# Fitting an antibody to RNA 3'-terminal phosphate cyclase

A lysine projects from a strand of the target, an RNA 3'-terminal phosphate cyclase from Actinomycetes. It offers a partner both a hydrocarbon stem and a charged tip, and it shares the site with arginines, tryptophans and several acidic residues. All structures and outcomes here are computed predictions, unverified by experiment.

Target sequence: MRTMEDRPRLGYAPVADDRADPGEVVWAWVPYEEDASRGKDRPVLVIGREGPRLLALPLTGQDHDRDAAQEAGAGRLWTDIGSGAWDERRRPSEARVNRLLRLDREAVRRTGAQLDEAVFERVVAEVRGHYPEL

Starting antibody Fv: VH: EVQLVQSGAEVKKPGASVKVSCKASGYTLTYYPMHWVRQAPGQGLEWIGGIFFRAGLIVYRRKFQGRVTMTADTSTSTVYMELSSLRSEDTAVYYCARTGNSGTIGVWGQGTLVTVSS VL: DVQVTQSPSSLSASVGDRVTITCRSSQSLYDDFFGDLLSWYLHKPGKAPQLLIYEASYRASGVPDRFSGSGSGTDFTLTISSLQPEDFATYYCMQDKEPPYTFGQGTKVEIK

Modelled complex:
Amino acid sequence: MRTMEDRPRLGYAPVADDRADPGEVVWAWVPYEEDASRGKDRPVLVIGREGPRLLALPLTGQDHDRDAAQEAGAGRLWTDIGSGAWDERRRPSEARVNRLLRLDREAVRRTGAQLDEAVFERVVAEVRGHYPEL
Amino acid sequence: EVQLVQSGAEVKKPGASVKVSCKASGYTLTYYPMHWVRQAPGQGLEWIGGIFFRAGLIVYRRKFQGRVTMTADTSTSTVYMELSSLRSEDTAVYYCARTGNSGTIGVWGQGTLVTVSS
Amino acid sequence: DVQVTQSPSSLSASVGDRVTITCRSSQSLYDDFFGDLLSWYLHKPGKAPQLLIYEASYRASGVPDRFSGSGSGTDFTLTISSLQPEDFATYYCMQDKEPPYTFGQGTKVEIK
């Protein structure tokens, strides 16, 4: 039997507690898309929960304005999220809206950084365009 | 303050094993990968392997596979590297090292000299 | 595995000289978030290595601005714009794009 807590739930919920919340950017191990046996620790945006797990999107700090068509042709869709404390260089970042990650909530390192609610809601709207069941 | 404090120098004979400890303080051990790097006299730096806690993964450089074991005790915030079947070329200073906030190795222990001699 | 190769293996220079060390990777070190995952370390006998440059071109905290890094993809350079007496050391590049992480063989910089 699947409970209400097991269903994917997106929504802005940054609270001061001991767990990473939707709206925060945290560091997590992200497997490489083409070889999941390898990966890299990197910032990800938490956008929701699914039972005991976090739903998240990987980020990039690279400017894809000039190569957006090439990225889309490779199946990578990005949206701007601004800059913040998740990155020592404070580089303008983008979220990958068509790659949904499921992370153990105990396997992240929190940074204290979070998105403005308006930016977060725009990101979630784009994600729902790719994952209509959310 | 983040600190990595290693066990003291060791003198071993060929064929023996050595187990070096690295006690971490000032942070939660499992939040950052822990690496081991050595430098033999007259040689460069050499990555031995690492524990990627949040991935649940331990990776060794191939030349050490089968001779090295890396473990951690989270209750004491201590990681260990054991190297077996020691040879004279294993004489080196061994460092534990953690990634910094940038994700690049930047926090180092003081080093442990392991001397392998007949 | 990714290999990195430094040049030269050693050099001698005077205080005030510009020093250039190169590092070449067998594969691109580009990462979508970080850019180029190549770092530079300074190592002196009896001390732990010290991070100088990360992500090819960014100085670590507390590193003097005479140290700079440049390059992308597979070709990288560390430059010391005006060599100081405390800069004699061995310098290493390192890739952390993917395990096993690998260091260059080192460049020993000696002050004349």

Numbering is sequential along each chain. Antibody residues are marked heavy or light, and all others belong to the target. Each step is compared with the baseline, the best design so far.

## Step 1. Heavy 52 and light 98

Once heavy Phe52→Asn / light Glu98→Asp are in the sequence, predicted affinity is higher. Heavy Asn52 gives up the phenylalanine's packing against Trp29 and lies loosely beside Asp41, while the shorter light Asp98 keeps the salt bridge to Arg38. A polar amide may suit the surroundings of Asp41, but neither mutation can be credited alone. Both enter the baseline.

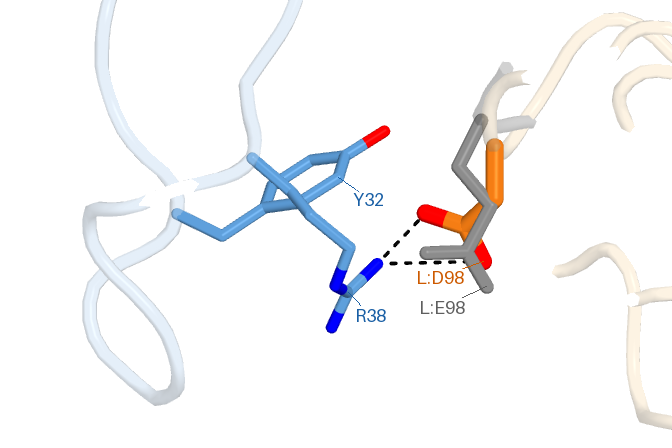
Light Glu98→Asp beside target Tyr32 and Arg38, with the old side chain gray, the new one orange and target residues blue. In every panel, a dashed line is a polar contact in that particular model; a bond that most other predictions lack is treated as absent in the text.

## Step 2. Heavy 55 and light 35

Carrying heavy Ala55→Lys / light Gly35→Asn, the modelled complex appears far less stable than the baseline. Heavy Lys55 still rests on Trp29, and light Asn35 gains a hydrogen bond to Gln62, although light Phe34 loses its backbone bond to Arg91. These contacts hardly explain so large a loss. Added positive charge near a basic site, or lost glycine flexibility, may contribute.

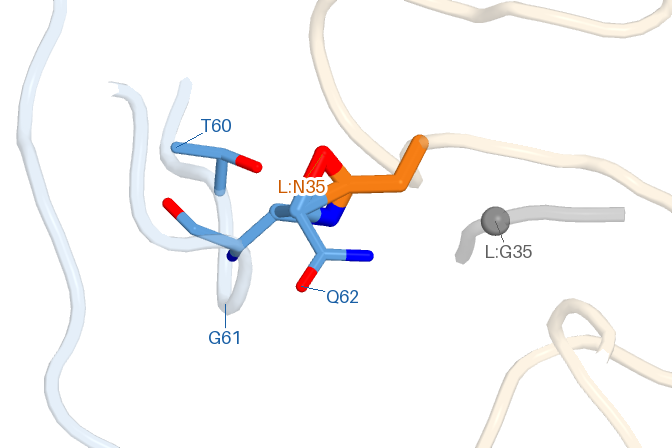
Light Gly35→Asn with target Thr60, Gly61 and Gln62.

## Step 3. Light 32 and 55

With light Asp32→Gln / light Glu55→Asn, predicted binding goes down sharply. Light Gln32 keeps its backbone bond to Thr60 and adds packing against Trp78, but light Asn55 cannot replace the glutamate's salt bridges to Arg89 and Arg91. Heavy Arg54 also loses its bridge to Asp41. Removing acids from opposite an arginine-rich surface is the likely cost.

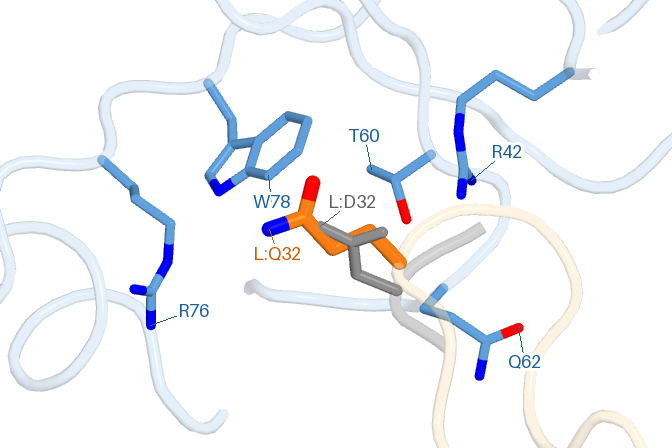
Light Asp32→Gln among target Arg42, Thr60, Arg76 and Trp78.

## Step 4. Heavy 57 and light 34

Once heavy Leu57→Ile / light Phe34→Tyr are in place, affinity is expected to be lower. Heavy Ile57 meets Trp29 as leucine does. Light Tyr34 hydrogen-bonds to the backbone of Asp41 but no longer lies against Arg42. A hydroxyl must shed water to enter an interface, and its new bond may not repay that cost.

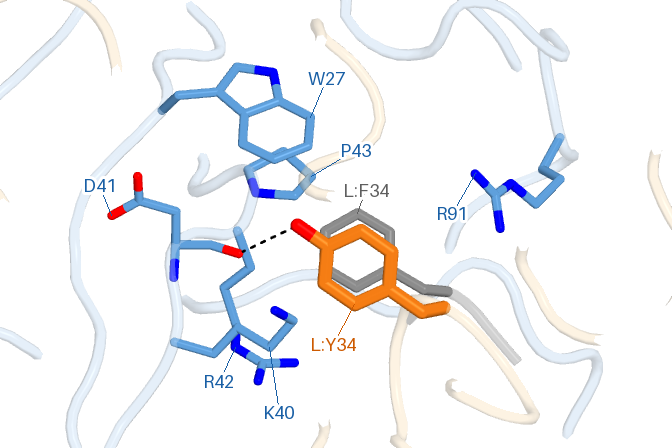
Light Phe34→Tyr with target Trp27, Lys40, Asp41 and Arg42.

## Step 5. Heavy 52, light 33 and light 101

Carrying heavy Asn52→Met / light Phe33→Gln / light Tyr101→Glu, the complex is predicted to be less stable. Heavy Met52 restores packing against Trp29, and light Glu101 finds no lasting partner. Light Gln33 trades much of the ring's broad packing for hydrogen bonds to Arg42 and nearby target backbone, while heavy Arg54 loses its polar contacts. The surface around Leu59 may prefer a nonpolar partner, though the mutations cannot be separated.

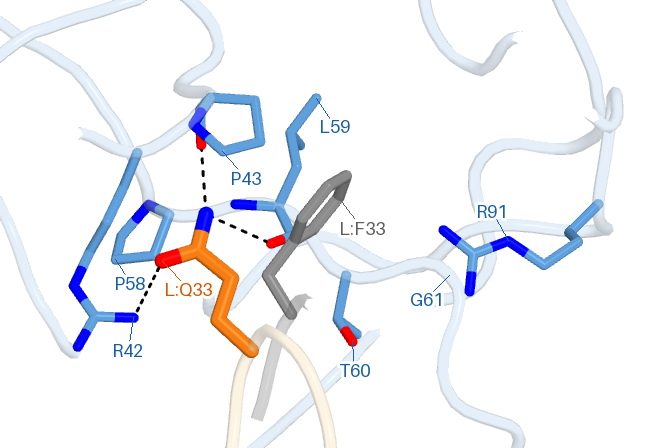
Light Phe33→Gln with target Arg42, Pro43 and Pro58 through Gly61.

## Step 6. Light 34 and 37

With light Phe34→Leu / light Leu37→Phe, computed binding falls steeply. In the baseline, both original side chains lie against Lys40, and the ring also meets Trp27 and Arg42. The variant cannot be placed reliably on the target, so its contacts are unknown. Swapping the two shapes may spoil the fit around the lysine.

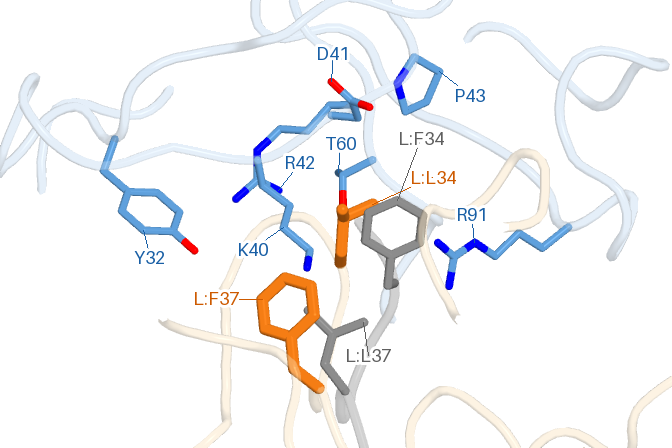
Light Phe34→Leu / light Leu37→Phe with target Tyr32, Lys40 and Arg42.

## Step 7. Heavy 31, heavy 54 and light 97

Once heavy Tyr31→Asp / heavy Arg54→Leu / light Lys97→Arg are introduced, predicted affinity is higher. Heavy Leu54 surrenders hydrogen bonds and the salt bridge to Asp41, but stays against Ala107 and Val108 without placing a positive charge near Arg109. Heavy Asp31 adds a backbone bond to that arginine. Light Arg97 gains packing against target Tyr32 and a salt bridge to Glu34. Better charge matching plausibly explains the joint gain, and all three mutations are carried forward.

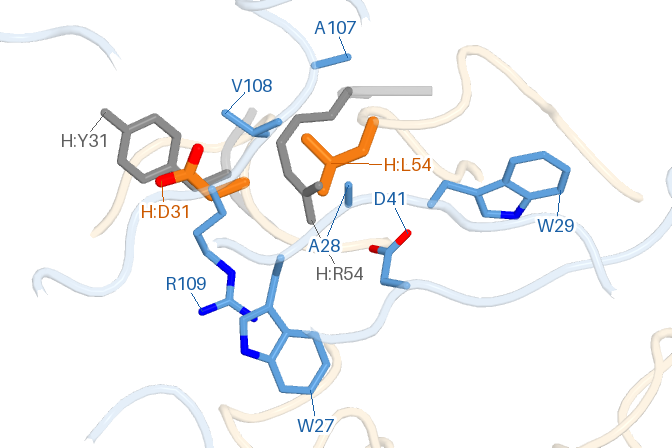
Heavy Arg54→Leu / heavy Tyr31→Asp with target Asp41, Ala107, Val108 and Arg109.

## Step 8. Heavy 102 and light 34

Carrying heavy Ser102→Asp / light Phe34→Leu, the modelled complex appears less stable than the baseline. Heavy Asp102 loses the serine's backbone bond to Glu88, perhaps because the acids repel. Light Leu34 holds Lys40 and Arg42 but lets go of Trp27 and Arg91. As in step 6, leucine here accompanies a loss, suggesting that a flat ring fits better.

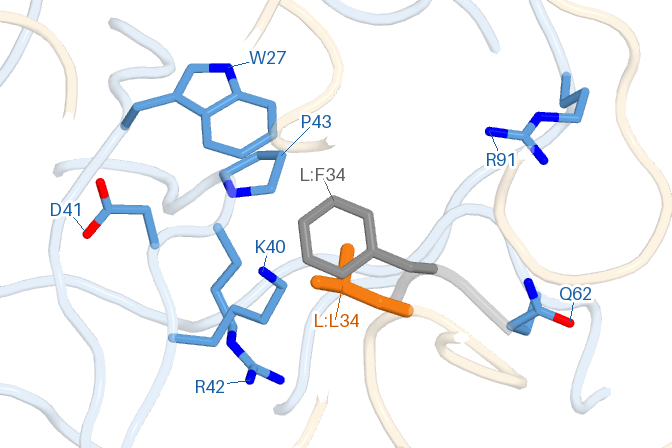
Light Phe34→Leu with target Trp27, Lys40, Arg42 and Arg91.

## Step 9. Light 33

With light Phe33→Leu alone, predicted binding goes up. Leucine keeps the contacts with Leu59 and Thr60, leaves Pro43, Gly61 and Asp87, and reaches Pro58 and Trp78. The branched side chain seems to fit this nonpolar patch better than the ring, even though light Asp31 loses its salt bridge to Arg42. The mutation joins the baseline.

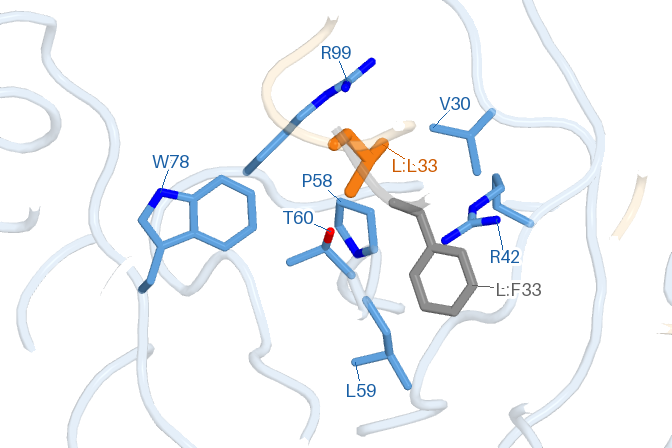
Light Phe33→Leu with target Pro58, Leu59, Thr60 and Trp78.

## Step 10. Heavy 52 and light 59

Once heavy Asn52→Gln / light Arg59→Glu are in the sequence, expected affinity is about unchanged. Heavy Gln52 loses the hydrogen bond that asparagine now makes to Asp41. Light Glu59 retains the backbone bond to Arg89, which needs no particular side chain. The effects may be small or may cancel, and the baseline stands.

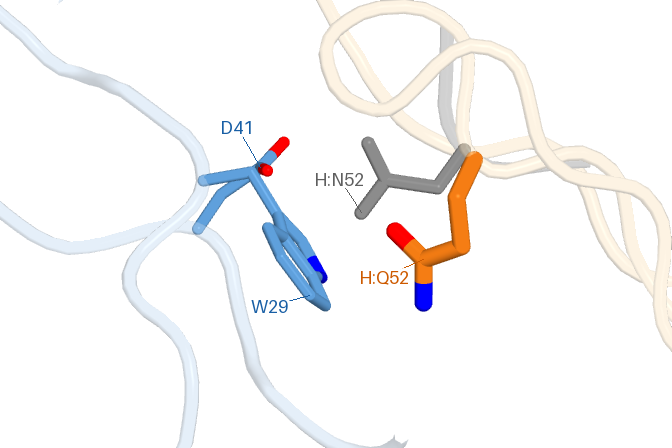
Heavy Asn52→Gln beside target Trp29 and Asp41.

## Step 11. Heavy 52, light 96 and light 97

Carrying heavy Asn52→His / light Asp96→Gln / light Arg97→Gly, the complex is predicted to be far less stable. Heavy His52 still bonds to Asp41 and adds packing. Both light positions keep their backbone bonds, but the salt bridges to Lys40 and Glu34 vanish, along with the arginine's packing against target Tyr32. The lost charge pairs are the likeliest cause.

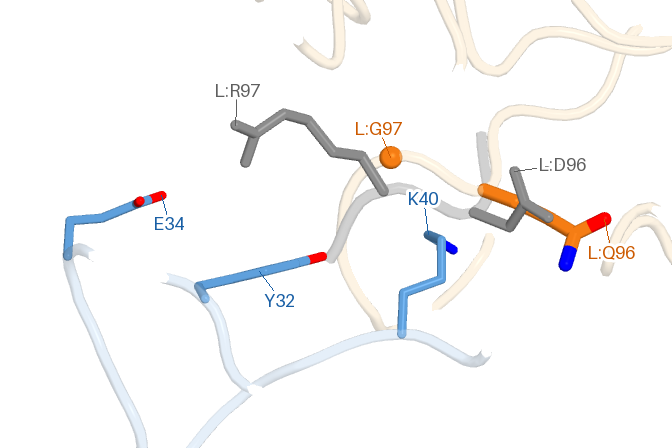
Light Arg97→Gly / light Asp96→Gln with target Tyr32, Glu34 and Lys40.

## Step 12. Light 31 and 96

With light Asp31→Val / light Asp96→Ile, computed binding drops a long way. Light Val31 still touches target Tyr32 and removes a negative charge near Glu34, which would ordinarily help. Light Ile96 lies against Lys40 but cannot pair with its charge. Together with step 11, this points to that salt bridge as important, although neither step isolates it.

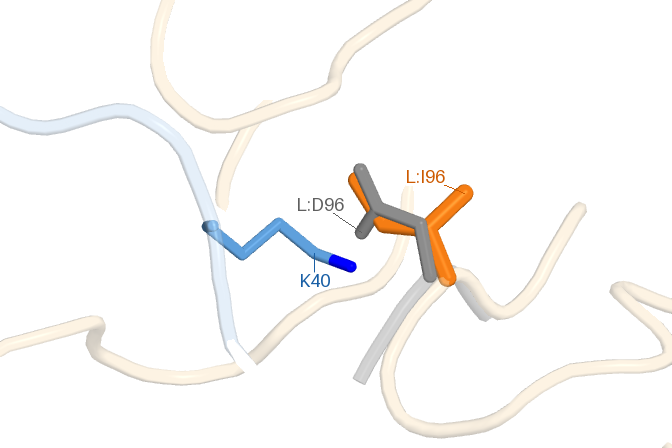
Light Asp96→Ile beside target Lys40.

## Step 13. Heavy 103 and light 99

Once heavy Gly103→Met / light Pro99→Trp are present, predicted affinity is much lower. Both original residues only graze the target. Heavy Met103 now presses against Lys40, light Trp99 finds no steady contact, and the antibody shifts on the target. Glycine and proline may shape these loops in ways that bulky replacements cannot.

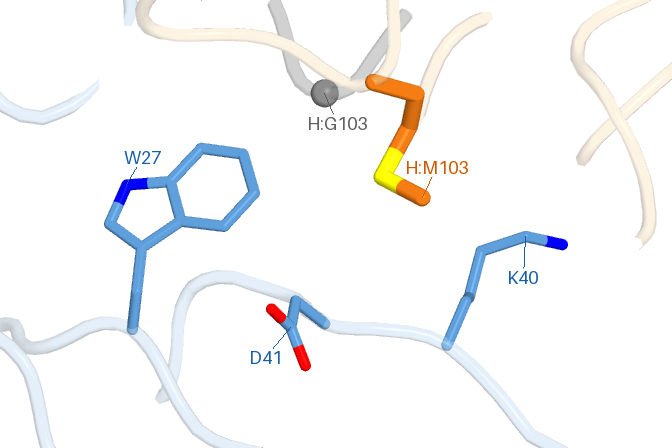
Heavy Gly103→Met with target Trp27, Lys40 and Asp41.

## Step 14. Heavy 33

Carrying heavy Pro33→Asn, the modelled complex appears less stable than the baseline. A hydrogen bond to Asp41 replaces the proline's packing there. Meanwhile heavy Tyr32 loses its bond to Arg109, heavy Leu54 leaves Ala107, and light Leu33 leaves Leu59. Proline's rigidity and fit are probably worth more than the new bond.

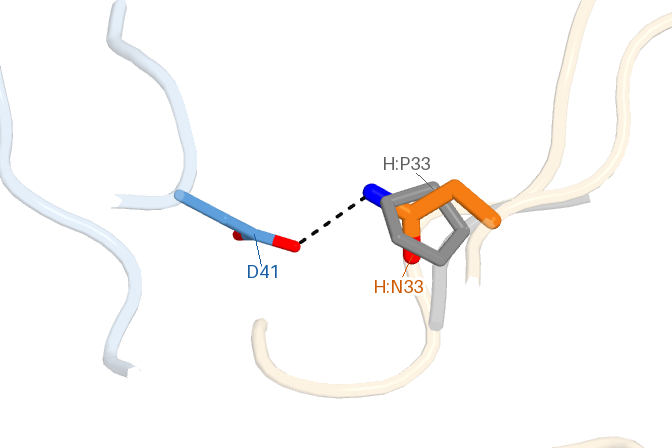
Heavy Pro33→Asn beside target Asp41.

## What the predictions favor

The best design is that of step 9, predicted to bind far better than the start, with a confidently modelled interface. It carries heavy Tyr31→Asp / Phe52→Asn / Arg54→Leu and light Phe33→Leu / Lys97→Arg / Glu98→Asp.

Final sequence: VH: EVQLVQSGAEVKKPGASVKVSCKASGYTLTDYPMHWVRQAPGQGLEWIGGINFLAGLIVYRRKFQGRVTMTADTSTSTVYMELSSLRSEDTAVYYCARTGNSGTIGVWGQGTLVTVSS VL: DVQVTQSPSSLSASVGDRVTITCRSSQSLYDDLFGDLLSWYLHKPGKAPQLLIYEASYRASGVPDRFSGSGSGTDFTLTISSLQPEDFATYYCMQDRDPPYTFGQGTKVEIK

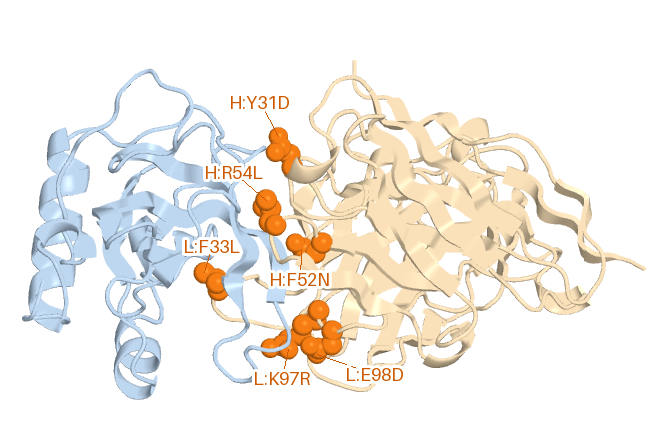
The final complex, with the target pale blue, the antibody pale orange and side chains that differ from the start as orange spheres.

Because most mutations are tested in groups, most preferences are inferences. The predictions favor enclosing Lys40, with light Asp96 pairing its charge and light Phe34 and light Leu37 packed against it. They also favor acids facing the target's arginines: light 55 at Arg42 and Arg91, light 32 at Arg76, and light 98 at Arg38. Light Arg97 supplies the opposite charge for Glu34.

Leucine suits the nonpolar patches, at light 33 against Pro58, Leu59 and Trp78, and at heavy 54 against Ala107 and Val108. Heavy Pro33 and heavy Asn52 meet Asp41, while heavy Asp31 and heavy Tyr32 hold Arg109.

The predictions argue against removing paired acids, placing positive charge at heavy 54 or 55, and adding bulk at the loop glycines and proline of light 35, heavy 103 and light 99. They also discourage trading close packing for a new hydrogen bond at heavy 33, light 33 or light 34.